# Replacements in a minibinder against Acinetobacter cytochrome b562

Target, cytochrome b562 from Acinetobacter: MMKKFVVAGVLAVSSMLASQWGMAATLEDDMRTLAIGYKTFAGSDNAQQATAALTKMRVAALDSKKQAPAKVQKDPQQLKAYYAGVDQLIGEIDKTNALVKTGKLAQAKQEGKKLLDIRDTNHKKFR

Starting minibinder: MSEEEKRLREIDTILMNGKKTNALMAAAGLVSKEEGRRLSKLFEKAIQEVEEALVKVMEAEEKQ

The two are predicted to dock like this:
Amino acid sequence: MMKKFVVAGVLAVSSMLASQWGMAATLEDDMRTLAIGYKTFAGSDNAQQATAALTKMRVAALDSKKQAPAKVQKDPQQLKAYYAGVDQLIGEIDKTNALVKTGKLAQAKQEGKKLLDIRDTNHKKFR
Amino acid sequence: MSEEEKRLREIDTILMNGKKTNALMAAAGLVSKEEGRRLSKLFEKAIQEVEEALVKVMEAEEKQ
Repeated sequence: MMKKFVVAGVLAVSSMLASQWGMAATLEDDMRTLAIGYKTFAGSDNAQQATAALTKMRVAALDSKKQAPAKVQKDPQQLKAYYAGVDQLIGEIDKTNALVKTGKLAQAKQEGKKLLDIRDTNHKKFR
Repeated sequence: MSEEEKRLREIDTILMNGKKTNALMAAAGLVSKEEGRRLSKLFEKAIQEVEEALVKVMEAEEKQ
């Protein structure tokens, strides 16, 4: 009973809030957030700072799915590849964050170098 | 663009905004951390399903 009402309530709240969130991020904003987030993560001193930075990056990555360039949004094969590239980035963020949450910050920083490569590959591919 | 494609794009936007709202509510303590994580997974699953459907609808439209 409670699960059904919570899901319904979330969908209703989403509809009511849409009009107040007219400040949607652009792809450029999302890429900037990813870049800043990575620098913050790489320079973090503890798990809390690292996880906060990775979470911010994850939010920006998910938003970037809506912000594909117009040429990509009009071509289903390019759109499919764009979603897959962003999902790859999100998966690597999650893998890196799991290392942070298990106390392996040094390993997380080494693993997190892949975040730059995946972001850059996606950026070049979809410009 | 077909009406189905337009609706799927609109639903995608609504789901993305709902996920953002859920995250803000959890950060503000208005939803427990456990409930916030559960809803986030539900939003992400729904978003993925909408994206898959959107691509399929667009592919079908190309073949007409």

Every structure and binding outcome here was predicted by computation rather than measured.

## 1. Leu15→Ile/Glu59→Val

In the starting design, the first parent, Leu15 on helix 1 had no steady target contact, while Glu59 on helix 2 rested against target Pro76. Once these replacements were introduced, the predicted interaction weakened sharply. The mutant could not be placed reliably on the target, leaving the loss unexplained.

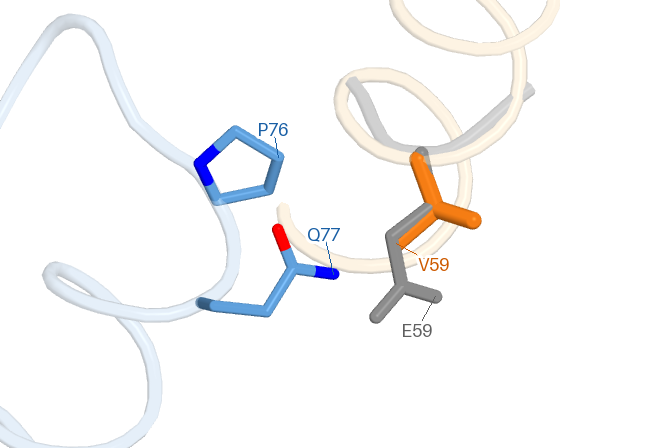
Glu59→Val overlaid on the parent's pose near target Pro76 and Gln77, with the old side chain gray, the new one orange and target residues blue. Here and below, any dashes link polar atoms that lie close in one sampled model; the description keeps to bonds found in a majority of the models.

## 2. Glu35→Trp/Leu39→Ile

On binder helix 2, Glu35 grazed target Val6 and Leu39 lay against target Val10. With both replacements, the complex was predicted to be about as stable as before, and the parent was kept. The pose shifted and neither new residue held a steady contact, suggesting that the old contacts were dispensable.

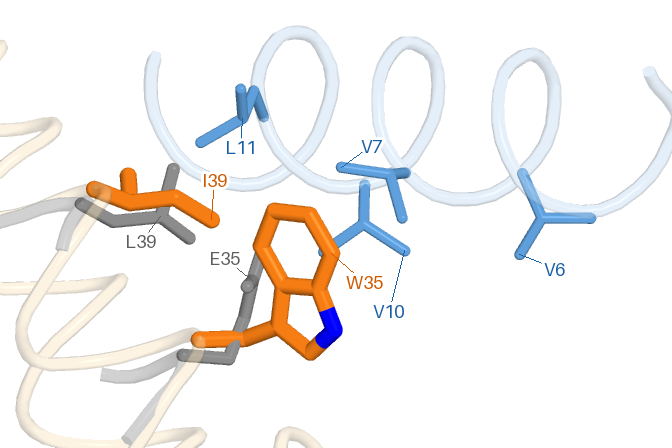
Glu35→Trp/Leu39→Ile with target Val6, Val7, Val10 and Leu11.

## 3. Met16→Glu/Glu59→Lys

Met16 on binder helix 1 nestled against target Leu62, Lys65 and Lys66, and binder Glu59 touched target Pro76. Mutant versus parent: predicted worse. No dependable pose emerged. Glutamate may have suited the leucine and the lysines' hydrocarbon stems poorly, but its effect could not be separated from the charge reversal at 59.

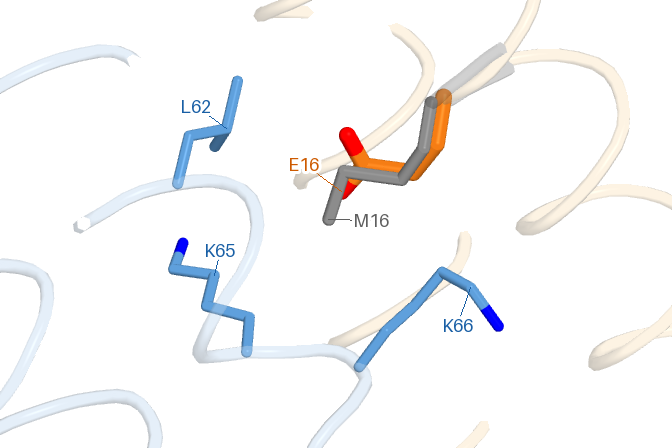
Met16→Glu overlaid on the parent's pose beside target Leu62, Lys65 and Lys66.

## 4. Glu44→Tyr/Met58→Ile

On binder helix 2, Glu44 formed a salt bridge with target Arg58, and Met58 contacted target Lys74, Pro76 and Leu79. After both were replaced, the modelled interaction became much weaker. The binder's placement was uncertain. Losing the charge pair, or trading flexible methionine for a shorter branched side chain, could each have contributed.

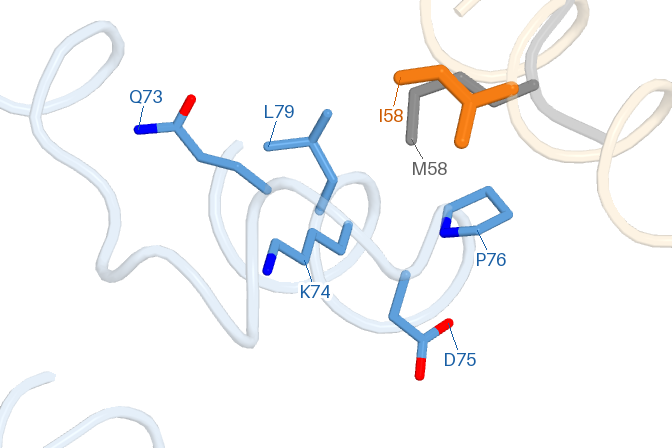
Met58→Ile overlaid on the parent's pose near target Lys74, Pro76 and Leu79.

## 5. Leu15→Ala/Gly18→Pro

Binder Leu15 had no steady partner, and Gly18, also on helix 1, only brushed target Ser14. With these replacements, the complex was expected to be far less stable. There was no reliable pose to inspect. Proline lacks the backbone hydrogen-bond donor a helix needs, so it may have distorted the binder itself.

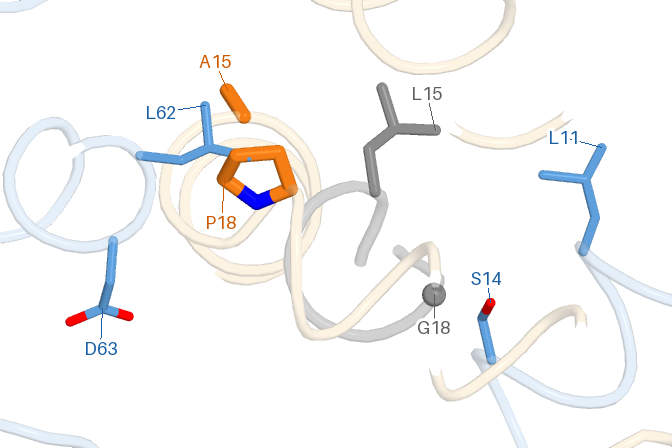
Leu15→Ala/Gly18→Pro overlaid on the parent's pose with target Leu11, Ser14, Leu62 and Asp63.

## 6. Phe43→Gln/Glu62→Gln

On binder helix 2, Phe43 skimmed target Ser14, while Glu62 touched target Pro76 close to the like-charged Asp75. Set against the parent, this mutant was predicted to bind worse. Its position was unresolved. Any relief of charge repulsion was perhaps outweighed by losing a phenylalanine that supported the binder's own fold.

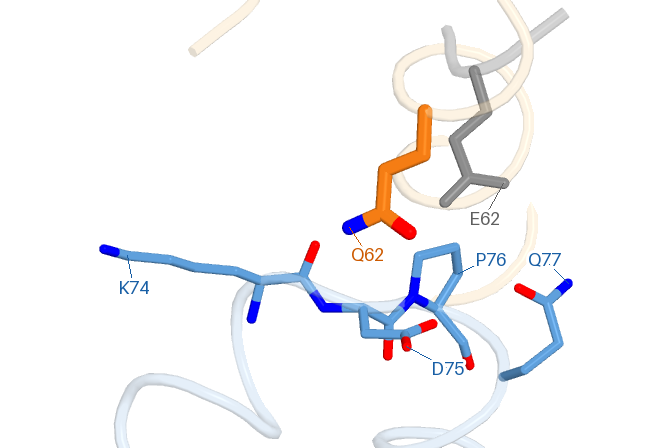
Glu62→Gln overlaid on the parent's pose beside target Asp75 and Pro76.

## 7. Arg9→Gln/Leu24→Gln

On binder helix 1, Arg9 hydrogen-bonded to the backbone and side chain of target Gln73, and Leu24 leaned on target Trp21. Once both became glutamine, the predicted interaction weakened greatly. No trustworthy pose remained. Glutamine is shorter than arginine and more polar than leucine, so either contact could have suffered.

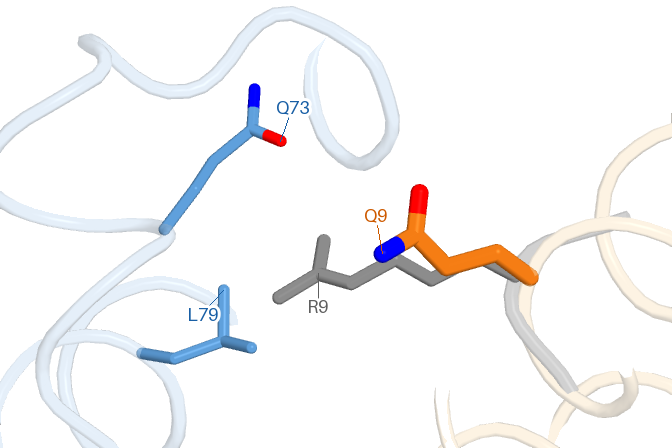
Arg9→Gln overlaid on the parent's pose near target Gln73 and Leu79.

## 8. Lys33→Glu/Val55→Ile

On binder helix 2, Lys33 had no steady partner, and Val55 sat against target Lys80 and Tyr83. When the binder acquired this pair, the complex was predicted to be far more stable, and the mutant became the parent.

In a shifted pose, Ile55 kept valine's contacts and also reached target Leu79, while binder Leu24 gained target Leu17. Glu33 made no steady contact. Isoleucine's extra carbon plausibly filled the nonpolar patch better, although the charge reversal could also have helped at longer range.

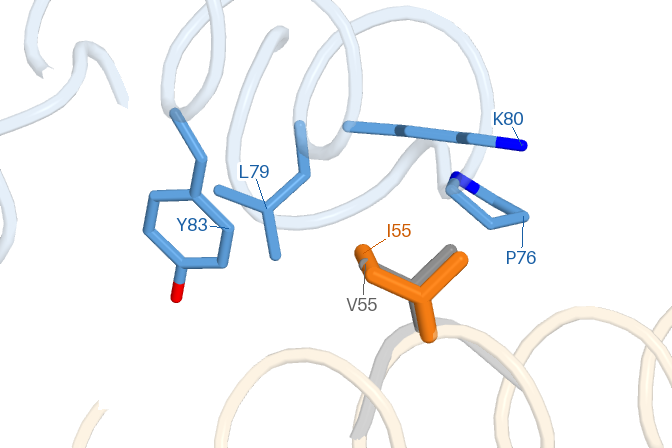
Val55→Ile with target Pro76, Leu79, Lys80 and Tyr83.

## 9. Ile55→Val/Glu59→Tyr

Binder Ile55 contacted target Leu79, Lys80 and Tyr83, and binder Glu59 lay on target Pro76. Mutant versus parent: predicted far worse. No clear pose was found. Returning to valine probably gave up useful packing, but the starting design had docked with valine, so the bulky tyrosine was also suspect.

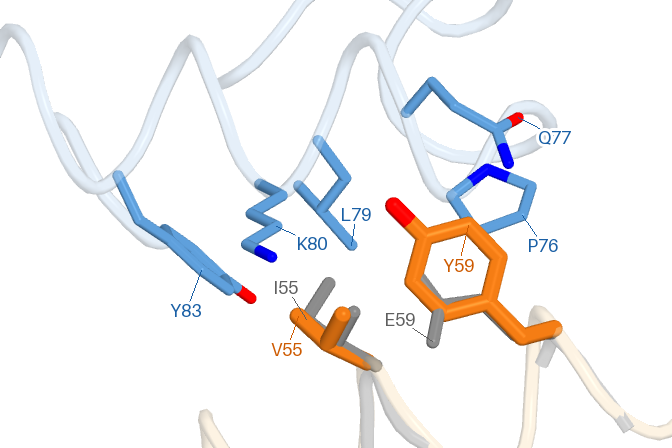
Ile55→Val/Glu59→Tyr overlaid on the parent's pose near target Pro76, Leu79, Lys80 and Tyr83.

## 10. Arg9→Gln/Met58→Glu

Binder Arg9 hydrogen-bonded to target Gln73, and binder Met58 covered target Pro76 and Leu79. Once these replacements were made, the computed interaction weakened severely. The mutant had no convincing placement. A carboxylate would likely fit that nonpolar patch badly, though Arg9→Gln had now appeared in two large losses and might have shared responsibility.

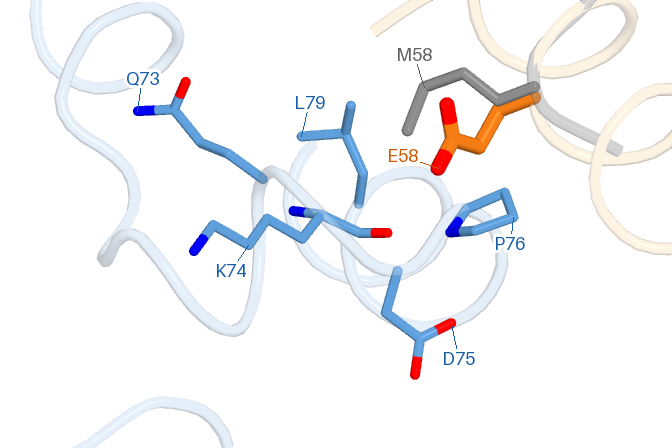
Met58→Glu overlaid on the parent's pose beside target Pro76 and Leu79.

## 11. Lys20→Arg/Glu51→Leu

Lys20 on binder helix 1 paired with target Asp63. Glu51 on helix 2 formed a salt bridge with target Lys65 and touched target Tyr83, near the like-charged Asp87. With both replaced, the complex was expected to be much less stable. The pose was indeterminate. Leucine could not preserve the Lys65 bridge, a plausible cost, and arginine may have fitted differently despite keeping the charge.

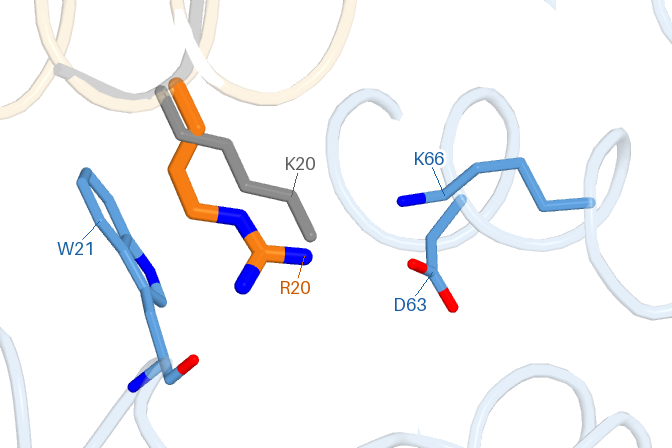
Lys20→Arg overlaid on the parent's pose with target Trp21, Asp63 and Lys66.

## 12. Glu44→Trp/Leu54→Trp

Binder Glu44 paired with target Arg58, while Leu54, further along helix 2, just reached target Leu79 and Tyr83. Relative to the parent, the prediction was far worse. No reliable arrangement emerged. As with tyrosine at 44, an aromatic ring could not supply the salt bridge, and two tryptophans may also have crowded the interface.

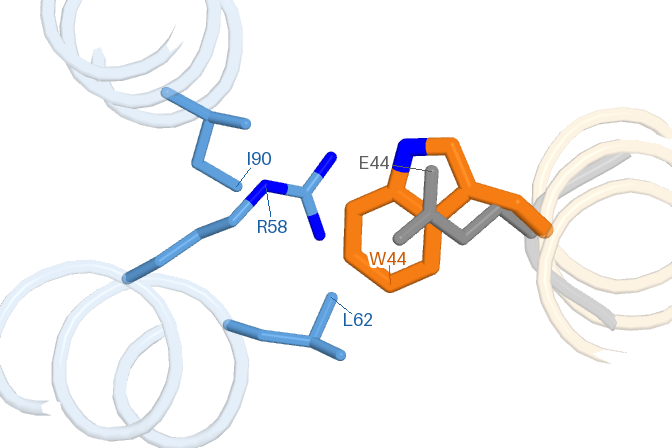
Glu44→Trp overlaid on the parent's pose near target Arg58, Leu62 and Ile90.

## 13. Met16→Glu/Leu24→Arg

Binder Met16 lay against target Leu62, Lys65 and Lys66, and binder Leu24 against target Leu17 and Trp21. Once both charges were introduced, the predicted interaction persisted at about the same strength, and the parent was retained.

The pose, however, was different. Glu16 formed a salt bridge with target Lys56, and Arg24 had no steady partner. The new arrangement may have compensated for lost packing, so the tie did not show that glutamate suited the original site.

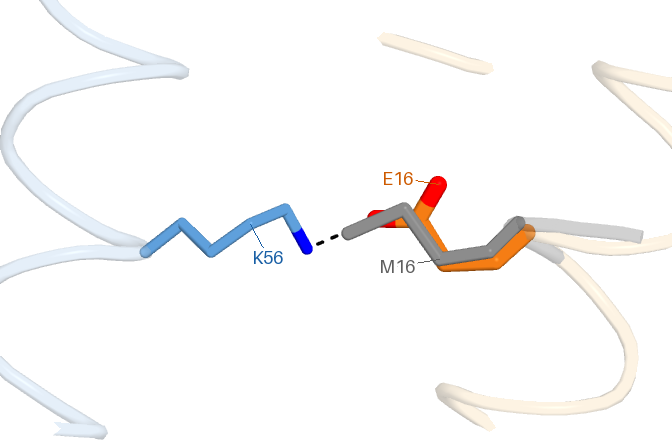
Met16→Glu with target Lys56, the parent overlaid on the mutant's pose.

## 14. Met16→Gln/Lys20→Arg

Binder Met16 rested on target Leu62, Lys65 and Lys66, and binder Lys20 bridged to target Asp63. With these replacements, the modelled complex was far less stable.

The pose shifted. Gln16 hydrogen-bonded to target Asp87, made a backbone hydrogen bond with target Arg58 and touched target Ile90. Arg20 met target Asp94 and the like-charged Arg58. Binder Leu24 and Glu51 lost their packing against target Leu17 and Lys65, respectively. The new polar contacts apparently did not repay the repulsion and lost packing.

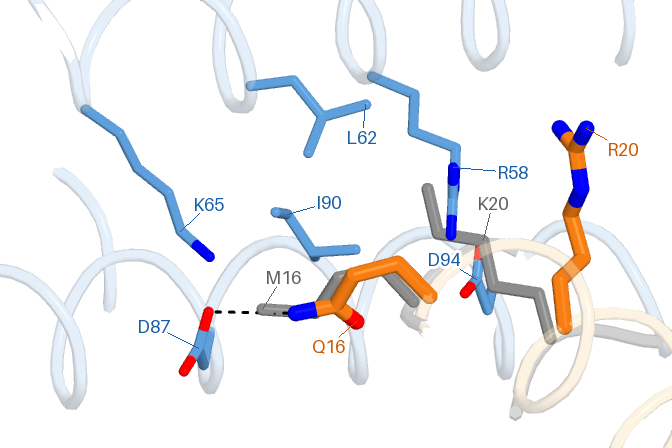
Met16→Gln/Lys20→Arg with target Arg58, Asp87, Ile90 and Asp94.

## 15. Lys19→Asp/Leu24→Phe

Lys19 on binder helix 1 touched target Leu62 but sat near the positive target Arg58. Binder Leu24 contacted target Leu17 and Trp21. Mutant versus parent: predicted better, and both replacements were carried forward.

Asp19 kept the Leu62 contact and formed a salt bridge with Arg58, while Phe24 lay against target Trp21 and Val59. Binder Lys20 also gained those two, and binder Thr13 met target Lys66, though binder Ile55 lost target Tyr83. Turning repulsion into attraction was a likely benefit, but the larger ring could have contributed too.

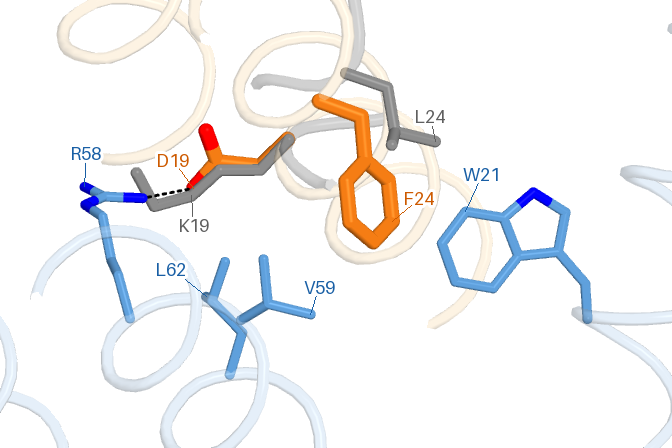
Lys19→Asp/Leu24→Phe with target Trp21, Arg58, Val59 and Leu62.

## 16. Met16→Leu/Glu35→Lys

In this parent, Met16 contacted target Lys65 and Lys66, and binder Glu35 had no steady partner. When the binder acquired this pair, the complex was predicted to be more stable, and the mutant became the parent.

Leu16 lay against the same lysines, Lys35 made no lasting contact, and binder Ile55 regained target Tyr83. Leucine may have offered similar nonpolar packing with less flexibility to lose on binding, but the contacts did not settle which replacement mattered.

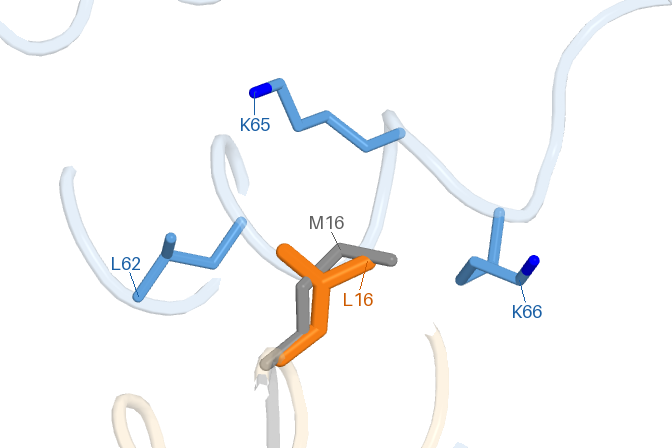
Met16→Leu with target Leu62, Lys65 and Lys66.

## 17. Asp19→Lys/Glu33→Lys

Binder Asp19 paired with target Arg58 and touched target Leu62, and binder Glu33 by now formed a salt bridge with target Lys101. Once both reverted to lysine, the predicted interaction weakened sharply.

Lys19 still touched Leu62 but faced Arg58 with a like charge, and Lys33 had no steady contact. The pose shifted, and binder Ser40 lost its hydrogen bond to target Arg58. The result supported placing acids opposite these basic residues, without showing which pair mattered more.

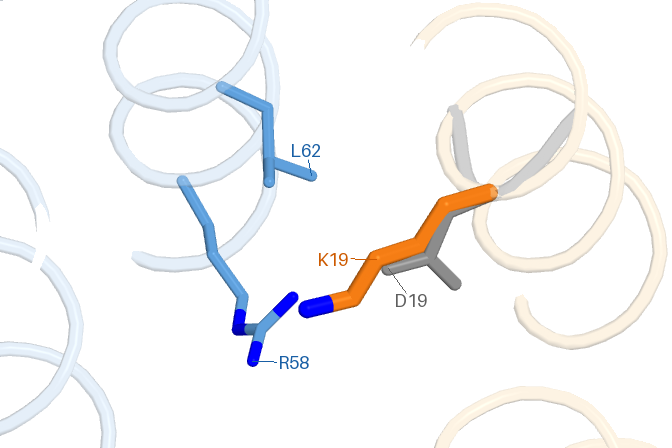
Asp19→Lys with target Arg58 and Leu62.

## 18. Lys20→Phe/Glu62→Lys

Binder Lys20 stretched across target Val59 and Leu62 to pair with target Asp63. Binder Glu62 touched target Pro76 near the like-charged Asp75. Compared with the parent, predicted binding was far worse.

Lys62 kept the Pro76 contact and gained a salt bridge with Asp75, but the pose shifted and Phe20 lay against target Ala12. Binder Leu16 gained target Leu62, whereas binder Asp19 lost both its partners and binder Glu33 its packing against target Lys101. One new charge pair apparently could not offset the wider disruption.

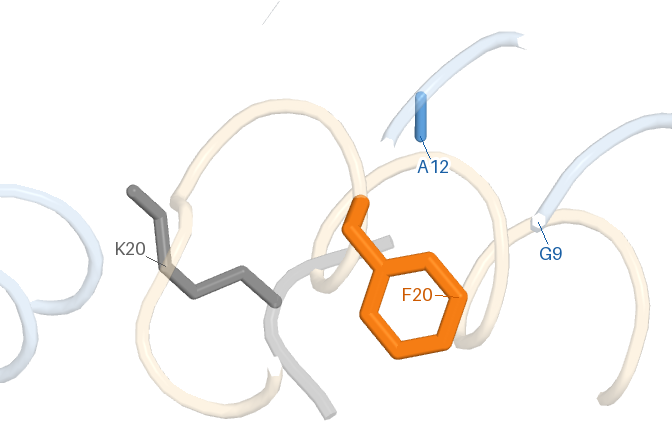
Lys20→Phe with target Gly9 and Ala12.

## The best design and what the target wanted

Mutant 16 was the best design, predicted to bind far better than the start. It carried Met16→Leu/Lys19→Asp/Leu24→Phe/Lys33→Glu/Glu35→Lys/Val55→Ile.

Final sequence: MSEEEKRLREIDTILLNGDKTNAFMAAAGLVSEEKGRRLSKLFEKAIQEVEEALIKVMEAEEKQ

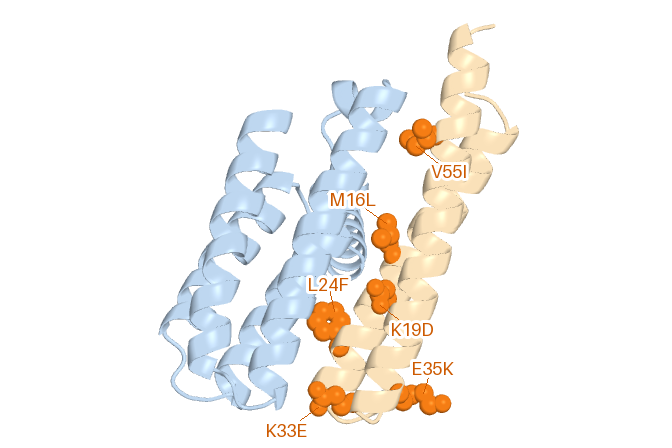
The whole final complex, with the target pale blue, the binder pale orange and side chains that differ from the start as orange spheres.

The predictions favored matched charges along the target's helices: binder Asp19 and Glu44 at target Arg58, supported by a hydrogen bond from binder Ser40, plus binder Glu33 at target Lys101, binder Glu51 at target Lys65 and binder Lys20 at target Asp63.

They also favored nonpolar side chains among these pairs: leucine at binder position 16 against target Lys65 and Lys66, phenylalanine at 24 against target Val59, isoleucine at 55 against target Pro76, Leu79, Lys80 and Tyr83, and methionine at 58 against target Pro76 and Leu79. Binder Arg9 at target Gln73, and binder Glu59 and Glu62 at target Pro76, appeared worth keeping.

The predictions disfavored mutants with positive charge beside target Arg58, aromatic or aliphatic residues in place of salt-bridging ones, arginine at binder position 20, or proline within helix 1. Polar residues at binder position 16 accompanied either a loss or a different pose. Because every mutant carried two replacements, each preference for a single position remained an inference.